The target is an ABM domain-containing protein from the Terrabacteria group.

Target sequence: MATFIGAFPVLPGKEDQARKFAQETMGRSEEFSASQKRGGVTKEEWSLQQSPMGSLVLVHFEAADVERAFATLAQSSEAFDVWFRGRVQEVSGVDLGAEPEGPPPEIILDWRA

Starting nanobody, numbered sequentially along the chain: QVQLQESGGGLVMTGGSLRLSCAVSGRTSSVNNPAWFRQAPGKEREFVSGMIVYWGAKYSADSVKDRFTISRDKTKNTVYLQMNSLKPEDTAVYYCAANESPIIIISVNPEYYDYWGQGTQVTVSS

Folding the sequences together gives this model.
Amino acid sequence: MATFIGAFPVLPGKEDQARKFAQETMGRSEEFSASQKRGGVTKEEWSLQQSPMGSLVLVHFEAADVERAFATLAQSSEAFDVWFRGRVQEVSGVDLGAEPEGPPPEIILDWRA
Amino acid sequence: QVQLQESGGGLVMTGGSLRLSCAVSGRTSSVNNPAWFRQAPGKEREFVSGMIVYWGAKYSADSVKDRFTISRDKTKNTVYLQMNSLKPEDTAVYYCAANESPIIIISVNPEYYDYWGQGTQVTVSS
């Protein structure tokens, strides 16, 4: 079981749209659960962090394989996944179908009781 | 140190196009959030367009969002602003701005940008 922790931008003034996107996602719970199963994701949470510089959504998820979870979502033609990537792009400008220019976030402390 | 130098400004007719360039030099691997701002005479400097290099994410002010596009050529270490369908109200000095730190936010506030170019004049005539 692997862990991802990362920050996604919120485009200027899109904080409420980020909150609505999260609500819509949870409202489509069966489709979201099916999408998570396709990616091998077993836990996910989002936190909105605001600051004078701008806002971020802090994403934590656990999956069997983080790289495969991203690849599955990026390549999916399932209607929910297409909608999800579109909403991510509207709120953050991020195209989940494209690869970022750099390494993923590095876990620098991983402790469990 | 990061140095930014704009070019490509000039006089253009209403409805015309220009492409501004911003050459990035110095510690160029540190520039992660380039943006364009503009300042018309007697007005405050205002946000035009910005991007996050890591994600490829882009954002433009409502007044220009369907007409102006920010982009980057990694090979040339250059940031561009493609300006189409220009209007007289686009007349301004255009500035390239950036931060050195790996910031993943597009800010419309000029106070949050560390480095600025000298500016290039764009004049749109009738």

All structures and binding outcomes here are computed, not measured.

## Mutant 1: positions 57 and 107

We begin with A57->E/S107->I, and the result is a large predicted loss. In CDR2, glutamate keeps alanine's contact with target G93 and reaches target P9, which binder I52 gives up. In CDR3, I107 sits more firmly against target M53 than serine does. A charge beside proline may be the problem, but we cannot separate the edits. The starting design remains our baseline.

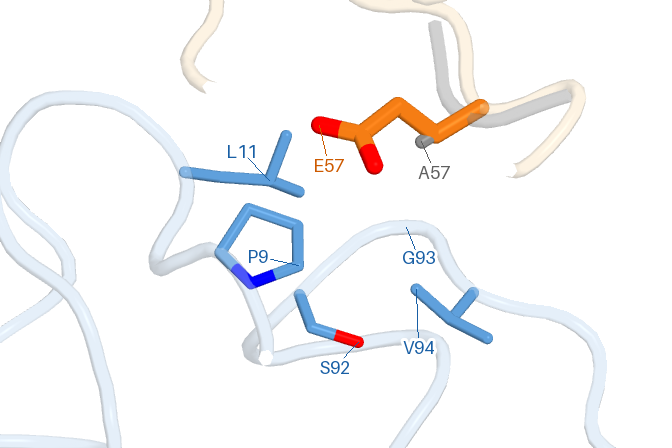
Here is A57->E near target P9, G93 and V94, with the old side chain gray, the new one orange and target residues blue. Only one of the repeated predictions is pictured each time, with dashes for its possible hydrogen bonds; the description keeps to bonds found in a majority of the models.

## Mutant 2: position 53

V53->K is expected to reduce affinity sharply. Either side chain only grazes target E101, but its CDR2 neighbor Y54 loses target P100 and E101, including a backbone hydrogen bond. Although binder W55 picks up target F70, lysine seems to unsettle the loop.

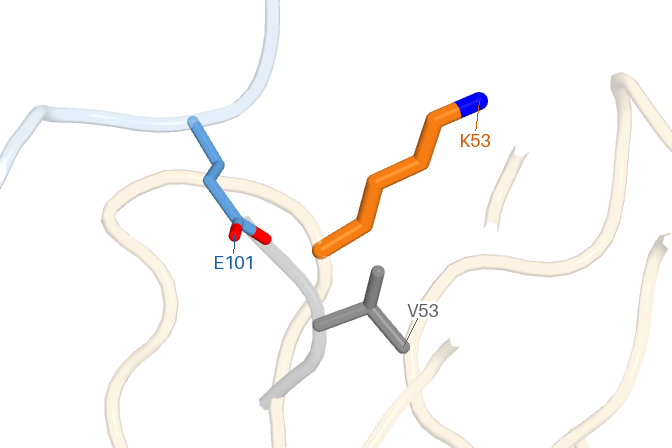
V53->K appears beside target E101.

## Mutant 3: positions 54 and 59

Next comes Y54->N/Y59->F, predicted to be very harmful. Y54 lies along target P100, E101 and G102 and hydrogen-bonds to the backbones of E101 and P103. The smaller asparagine merely brushes E101, and binder W55 loses target P9. F59 keeps tyrosine's contacts with target L11 and P12, so suspicion falls on position 54.

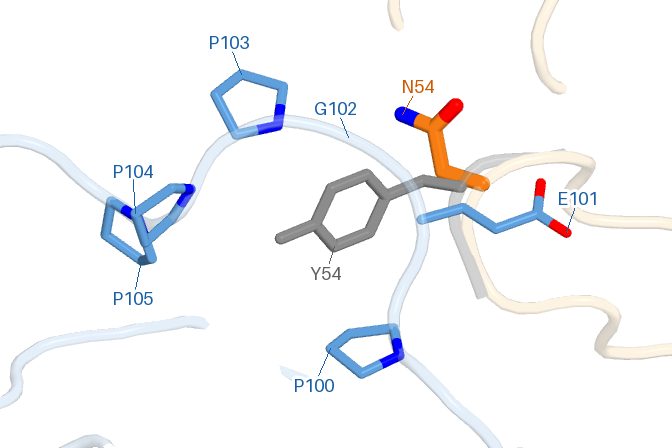
Y54->N is shown with target P100 through P105.

## Mutant 4: positions 54 and 103

Y54->W/I103->M brings a large predicted loss. Tryptophan trades all of tyrosine's contacts for a hydrogen bond to the backbone of target A7, and binder W55 exchanges target P9 for F70. In CDR3, M103 makes fuller contact with target M53. The bigger ring probably cannot sit where tyrosine does.

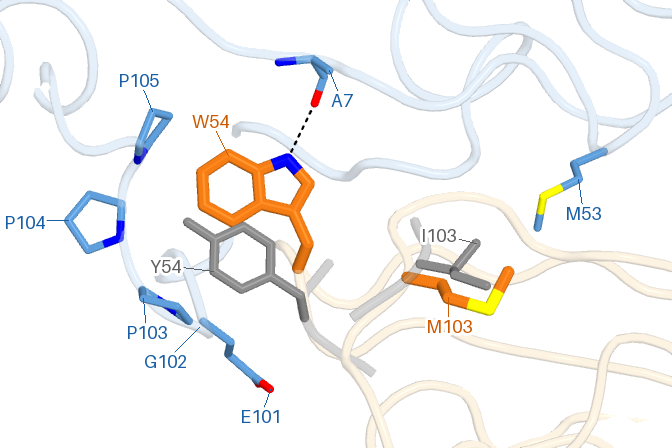
We see Y54->W/I103->M with target A7, M53 and E101 through P105.

## Mutant 5: positions 54 and 108

With Y54->M/V108->L, predicted affinity falls steeply. Methionine retains the backbone bond to target E101 and contact with G102, but loses the packing against P100 and E101 and the bond to P103. L108, in CDR3, meets target P12 as valine does. This suggests that tyrosine's ring and hydroxyl are what is missed.

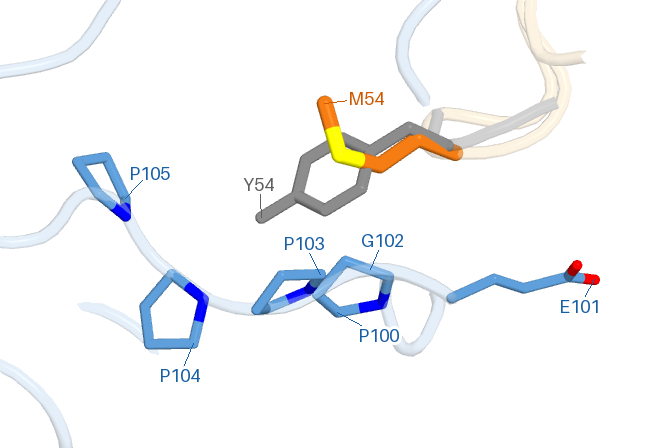
Y54->M is drawn alongside target P100 through P105.

## Mutant 6: position 112

Y112->H is predicted to be harmless. Both rings rest against target M53, so this CDR3 position apparently accepts a smaller, more polar one. With no gain, we keep the baseline.

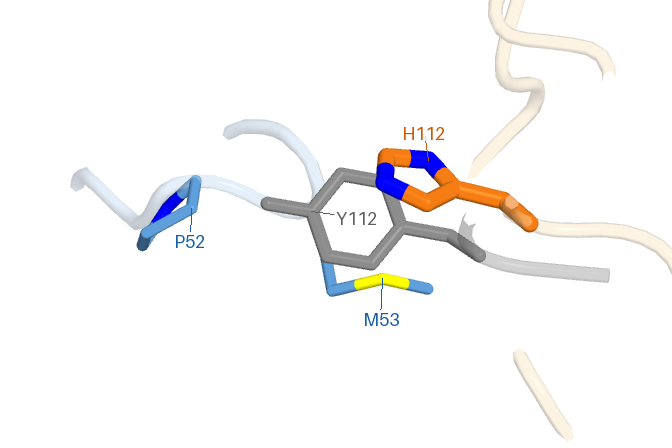
Y112->H appears with target P52 and M53.

## Mutant 7: position 104

I104->L is expected to enhance affinity. This CDR3 isoleucine presses against target A7 and L56, whereas leucine only skims A7, P9 and L56. The side chain stays hydrophobic and changes its branching, but the lighter contacts do not explain the gain. We carry L104 forward in the new baseline.

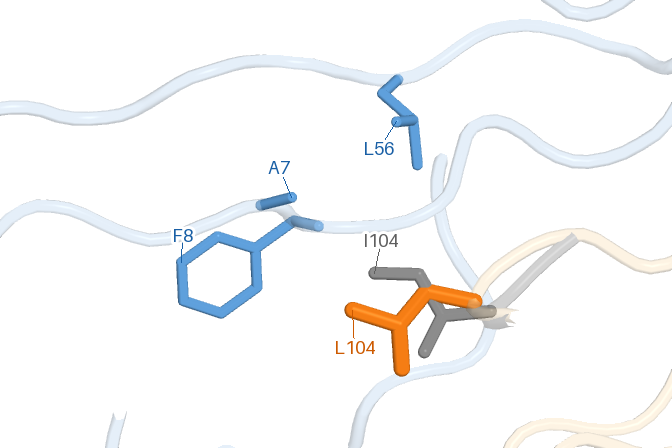
Here is I104->L with target A7, F8 and L56.

## Mutant 8: position 111

For E111->D, predicted affinity is essentially unchanged. Neither acid holds a lasting contact with the target, so shortening this CDR3 side chain has little to disturb. The baseline keeps E111.

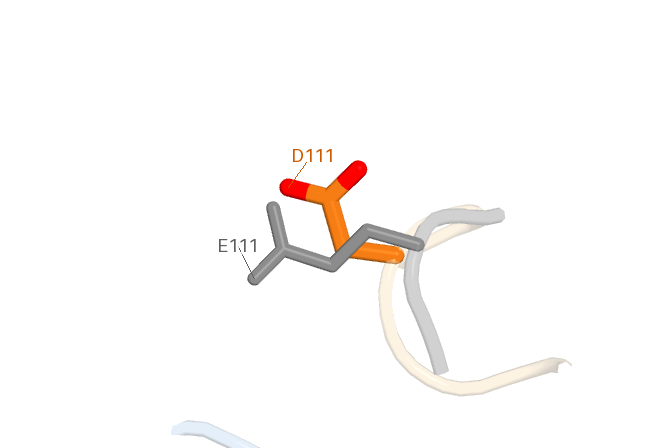
E111->D is shown with no target residue near enough to draw.

## Mutant 9: positions 52 and 54

I52->L/Y54->H is predicted to be very harmful. L52 preserves the CDR2 contact with target P9. Histidine bonds to the backbone of target E101 and touches G102, but lacks tyrosine's packing against P100 and E101 and its bond to P103. Binder W55 also loses target P100, and binder S107 loses a hydrogen bond it makes in this baseline to target M53. The shorter ring may not span the site.

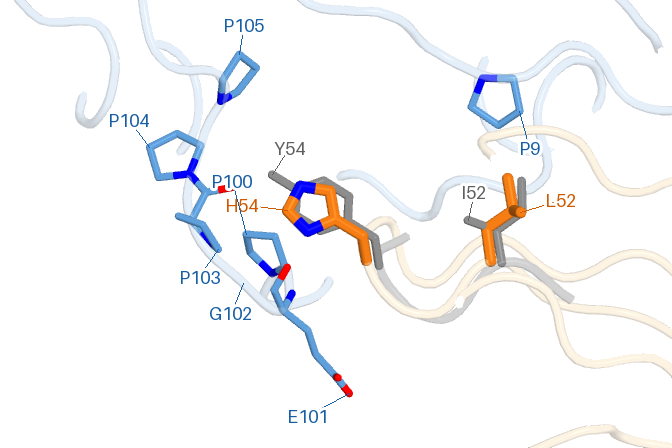
We see I52->L/Y54->H with target P9 and P100 through P105.

## Mutant 10: positions 107 and 112

A large predicted loss follows S107->K/Y112->P. In the baseline, S107 touches target M53 and bonds to its backbone, while Y112 lies against target P52 and M53. Neither replacement stays in contact, and binder I105 loses target L56. Lysine may be too long and proline may bend CDR3; either could be responsible.

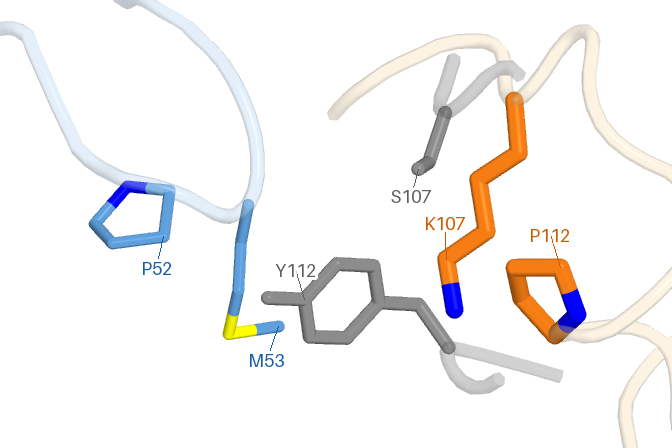
S107->K/Y112->P is drawn with target P52 and M53.

## Mutant 11: position 107

S107->D alone is expected to reduce affinity greatly. Aspartate loses serine's bond to the backbone of target M53 and hardly meets that residue. Binder I105 and Y112 also let go of target L56 and P52, respectively. A small, neutral hydroxyl seems to fit here, consistent with the earlier mutants carrying isoleucine or lysine.

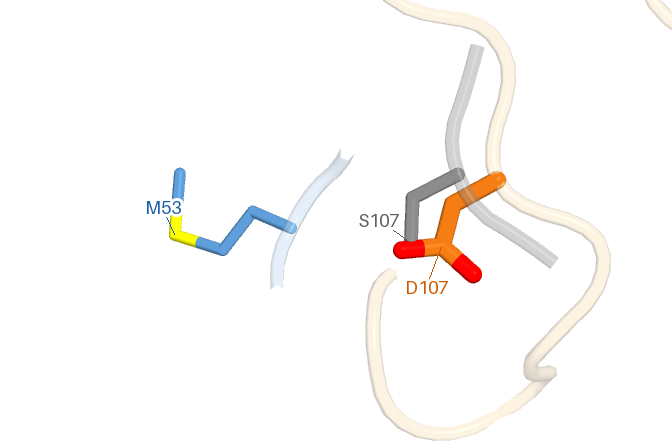
S107->D appears beside target M53.

## Mutant 12: positions 55 and 59

Now take W55->M/Y59->V, a large predicted loss. Tryptophan's broad ring covers target F8, P9, V94 and P100, while methionine reaches only F8 and V94. V59 keeps target L11 but drops P12, and binder Y54 loses some packing. New backbone bonds form to target G93 and G102, yet apparently cannot replace the aromatic coverage.

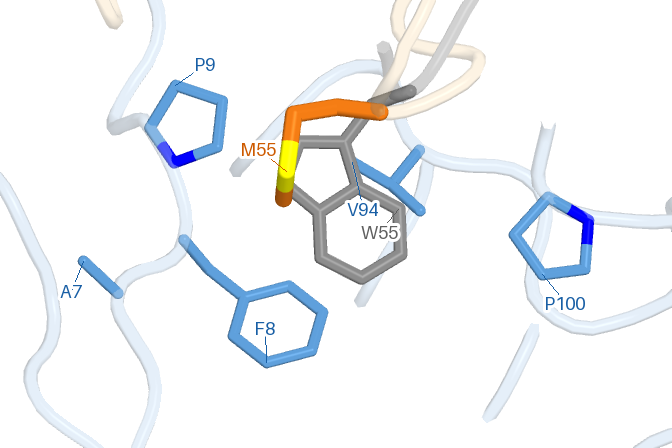
Here is W55->M among target F8, P9, V94 and P100.

## Mutant 13: positions 58 and 106

K58->L/I106->R is predicted to be strongly harmful. CDR2 position 58 makes only glancing contact before and after. In CDR3, arginine leans on target P12, which isoleucine just brushes, but binder S107 loses its bond to target M53. That broken bond, or a charge beside a nonpolar patch, may account for the result.

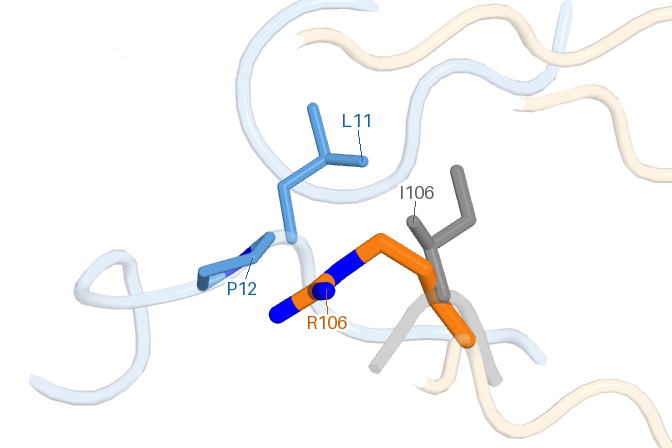
I106->R is shown with target L11 and P12.

## Mutant 14: positions 30 and 108

S30->D/V108->T comes out neutral in the prediction. Position 30, in CDR1, has no stable target contact either way. Threonine, shaped much like valine, preserves the contact with target P12. Neither edit is carried forward.

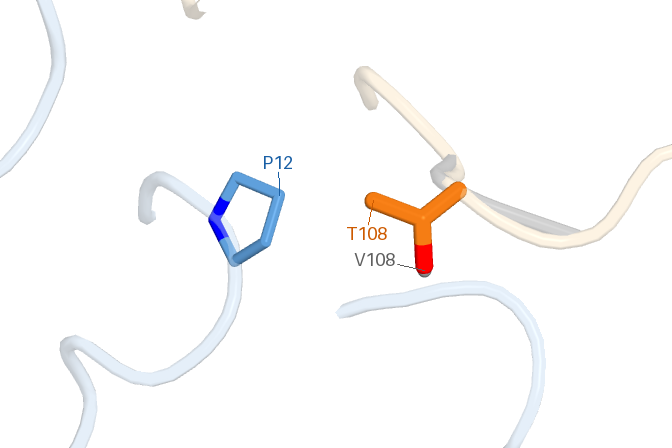
V108->T appears next to target P12.

## Mutant 15: positions 57 and 99

A57->V/N99->S gives a predicted gain. Valine keeps alanine's contact with target G93 and adds V94, while position 99 in CDR3 remains off the interface. Elsewhere, binder I103 gains target L56 and binder N109 and E111 gain target M53, though Y112 loses target P52. Valine may fill a small hydrophobic space and serine may let CDR3 settle, but neither is tested alone. Both join the baseline.

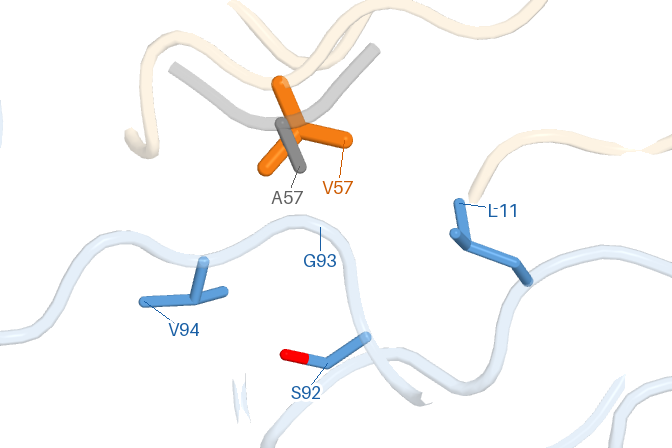
We see A57->V with target L11, S92, G93 and V94.

## Mutant 16: position 105

I105->S is expected to reduce affinity. This CDR3 isoleucine spans target M53, G54 and L56, and serine retains only G54. Binder I103 loses target L56, while S107's bond and N109's contact with target M53 disappear. Hydrophobic bulk here probably steadies the surrounding loop.

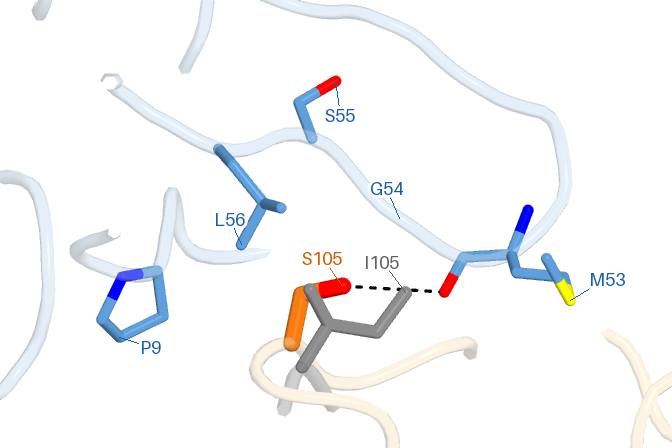
I105->S is drawn with target M53 through L56.

## Mutant 17: positions 105 and 109

For I105->K/N109->F, the predicted loss is large. Lysine keeps target G54 and L56 and hydrogen-bonds to S51, but leaves M53. Phenylalanine still touches target M53 but lacks asparagine's bond to the backbone of target P52. Binder S107's bond and E111's contact with M53 go too. A loosened hold on this target loop is a likely cause, though we cannot assign it to one edit.

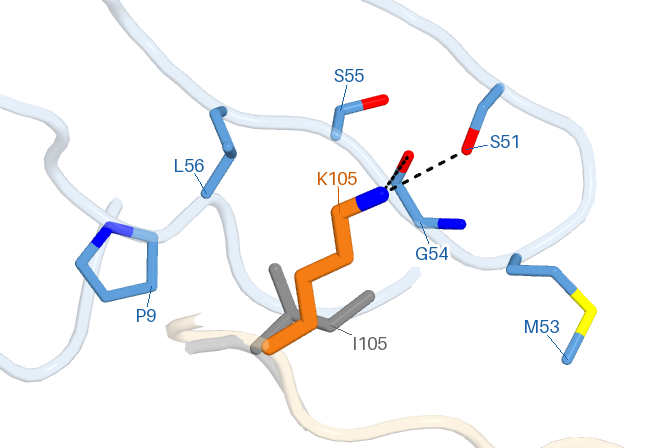
Here is I105->K with target S51 and M53 through L56.

## What the predictions favor

The best design is mutant 15, carrying A57->V/N99->S/I104->L, with a large predicted gain over the start and a confidently modelled interface.

Its sequence: QVQLQESGGGLVMTGGSLRLSCAVSGRTSSVNNPAWFRQAPGKEREFVSGMIVYWGVKYSADSVKDRFTISRDKTKNTVYLQMNSLKPEDTAVYYCAASESPILIISVNPEYYDYWGQGTQVTVSS

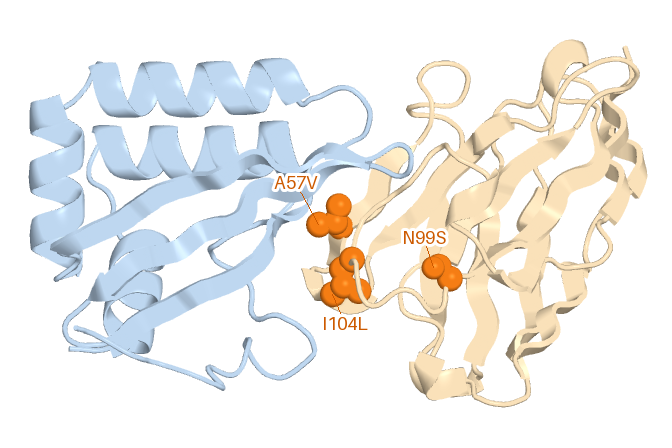
The whole complex shows the target in pale blue and the binder in pale orange, with side chains changed from the start as orange spheres.

So what does this target want? The predictions favor nonpolar side chains across its proline-rich surface, with hydrogen bonds to its loop backbones. In CDR2, that means Y54 along target P100 to P103 and W55 over target F8, P9, V94 and P100. Around them, binder I52 meets target P9, Y59 covers target L11 and P12, and a compact V57 sits against target G93 and V94. Framework R72 adds a salt bridge to target E101.

In CDR3, they favor leucine at 104, hydrophobic I103 and I105 against target L56, and small hydrogen-bonding residues, S107 and N109, at the backbone of target M53 and P52. Binder positions 30, 108, 111 and 112 appear to tolerate the modest edits D30, T108, D111 and H112.

The predictions argue against replacing binder Y54 or shrinking W55, though those edits always come paired with others. They also disfavor lysine at 53, a polar residue at 105 and a charge at 107. An added contact is no guarantee of a predicted gain, especially when an existing one is lost to make it.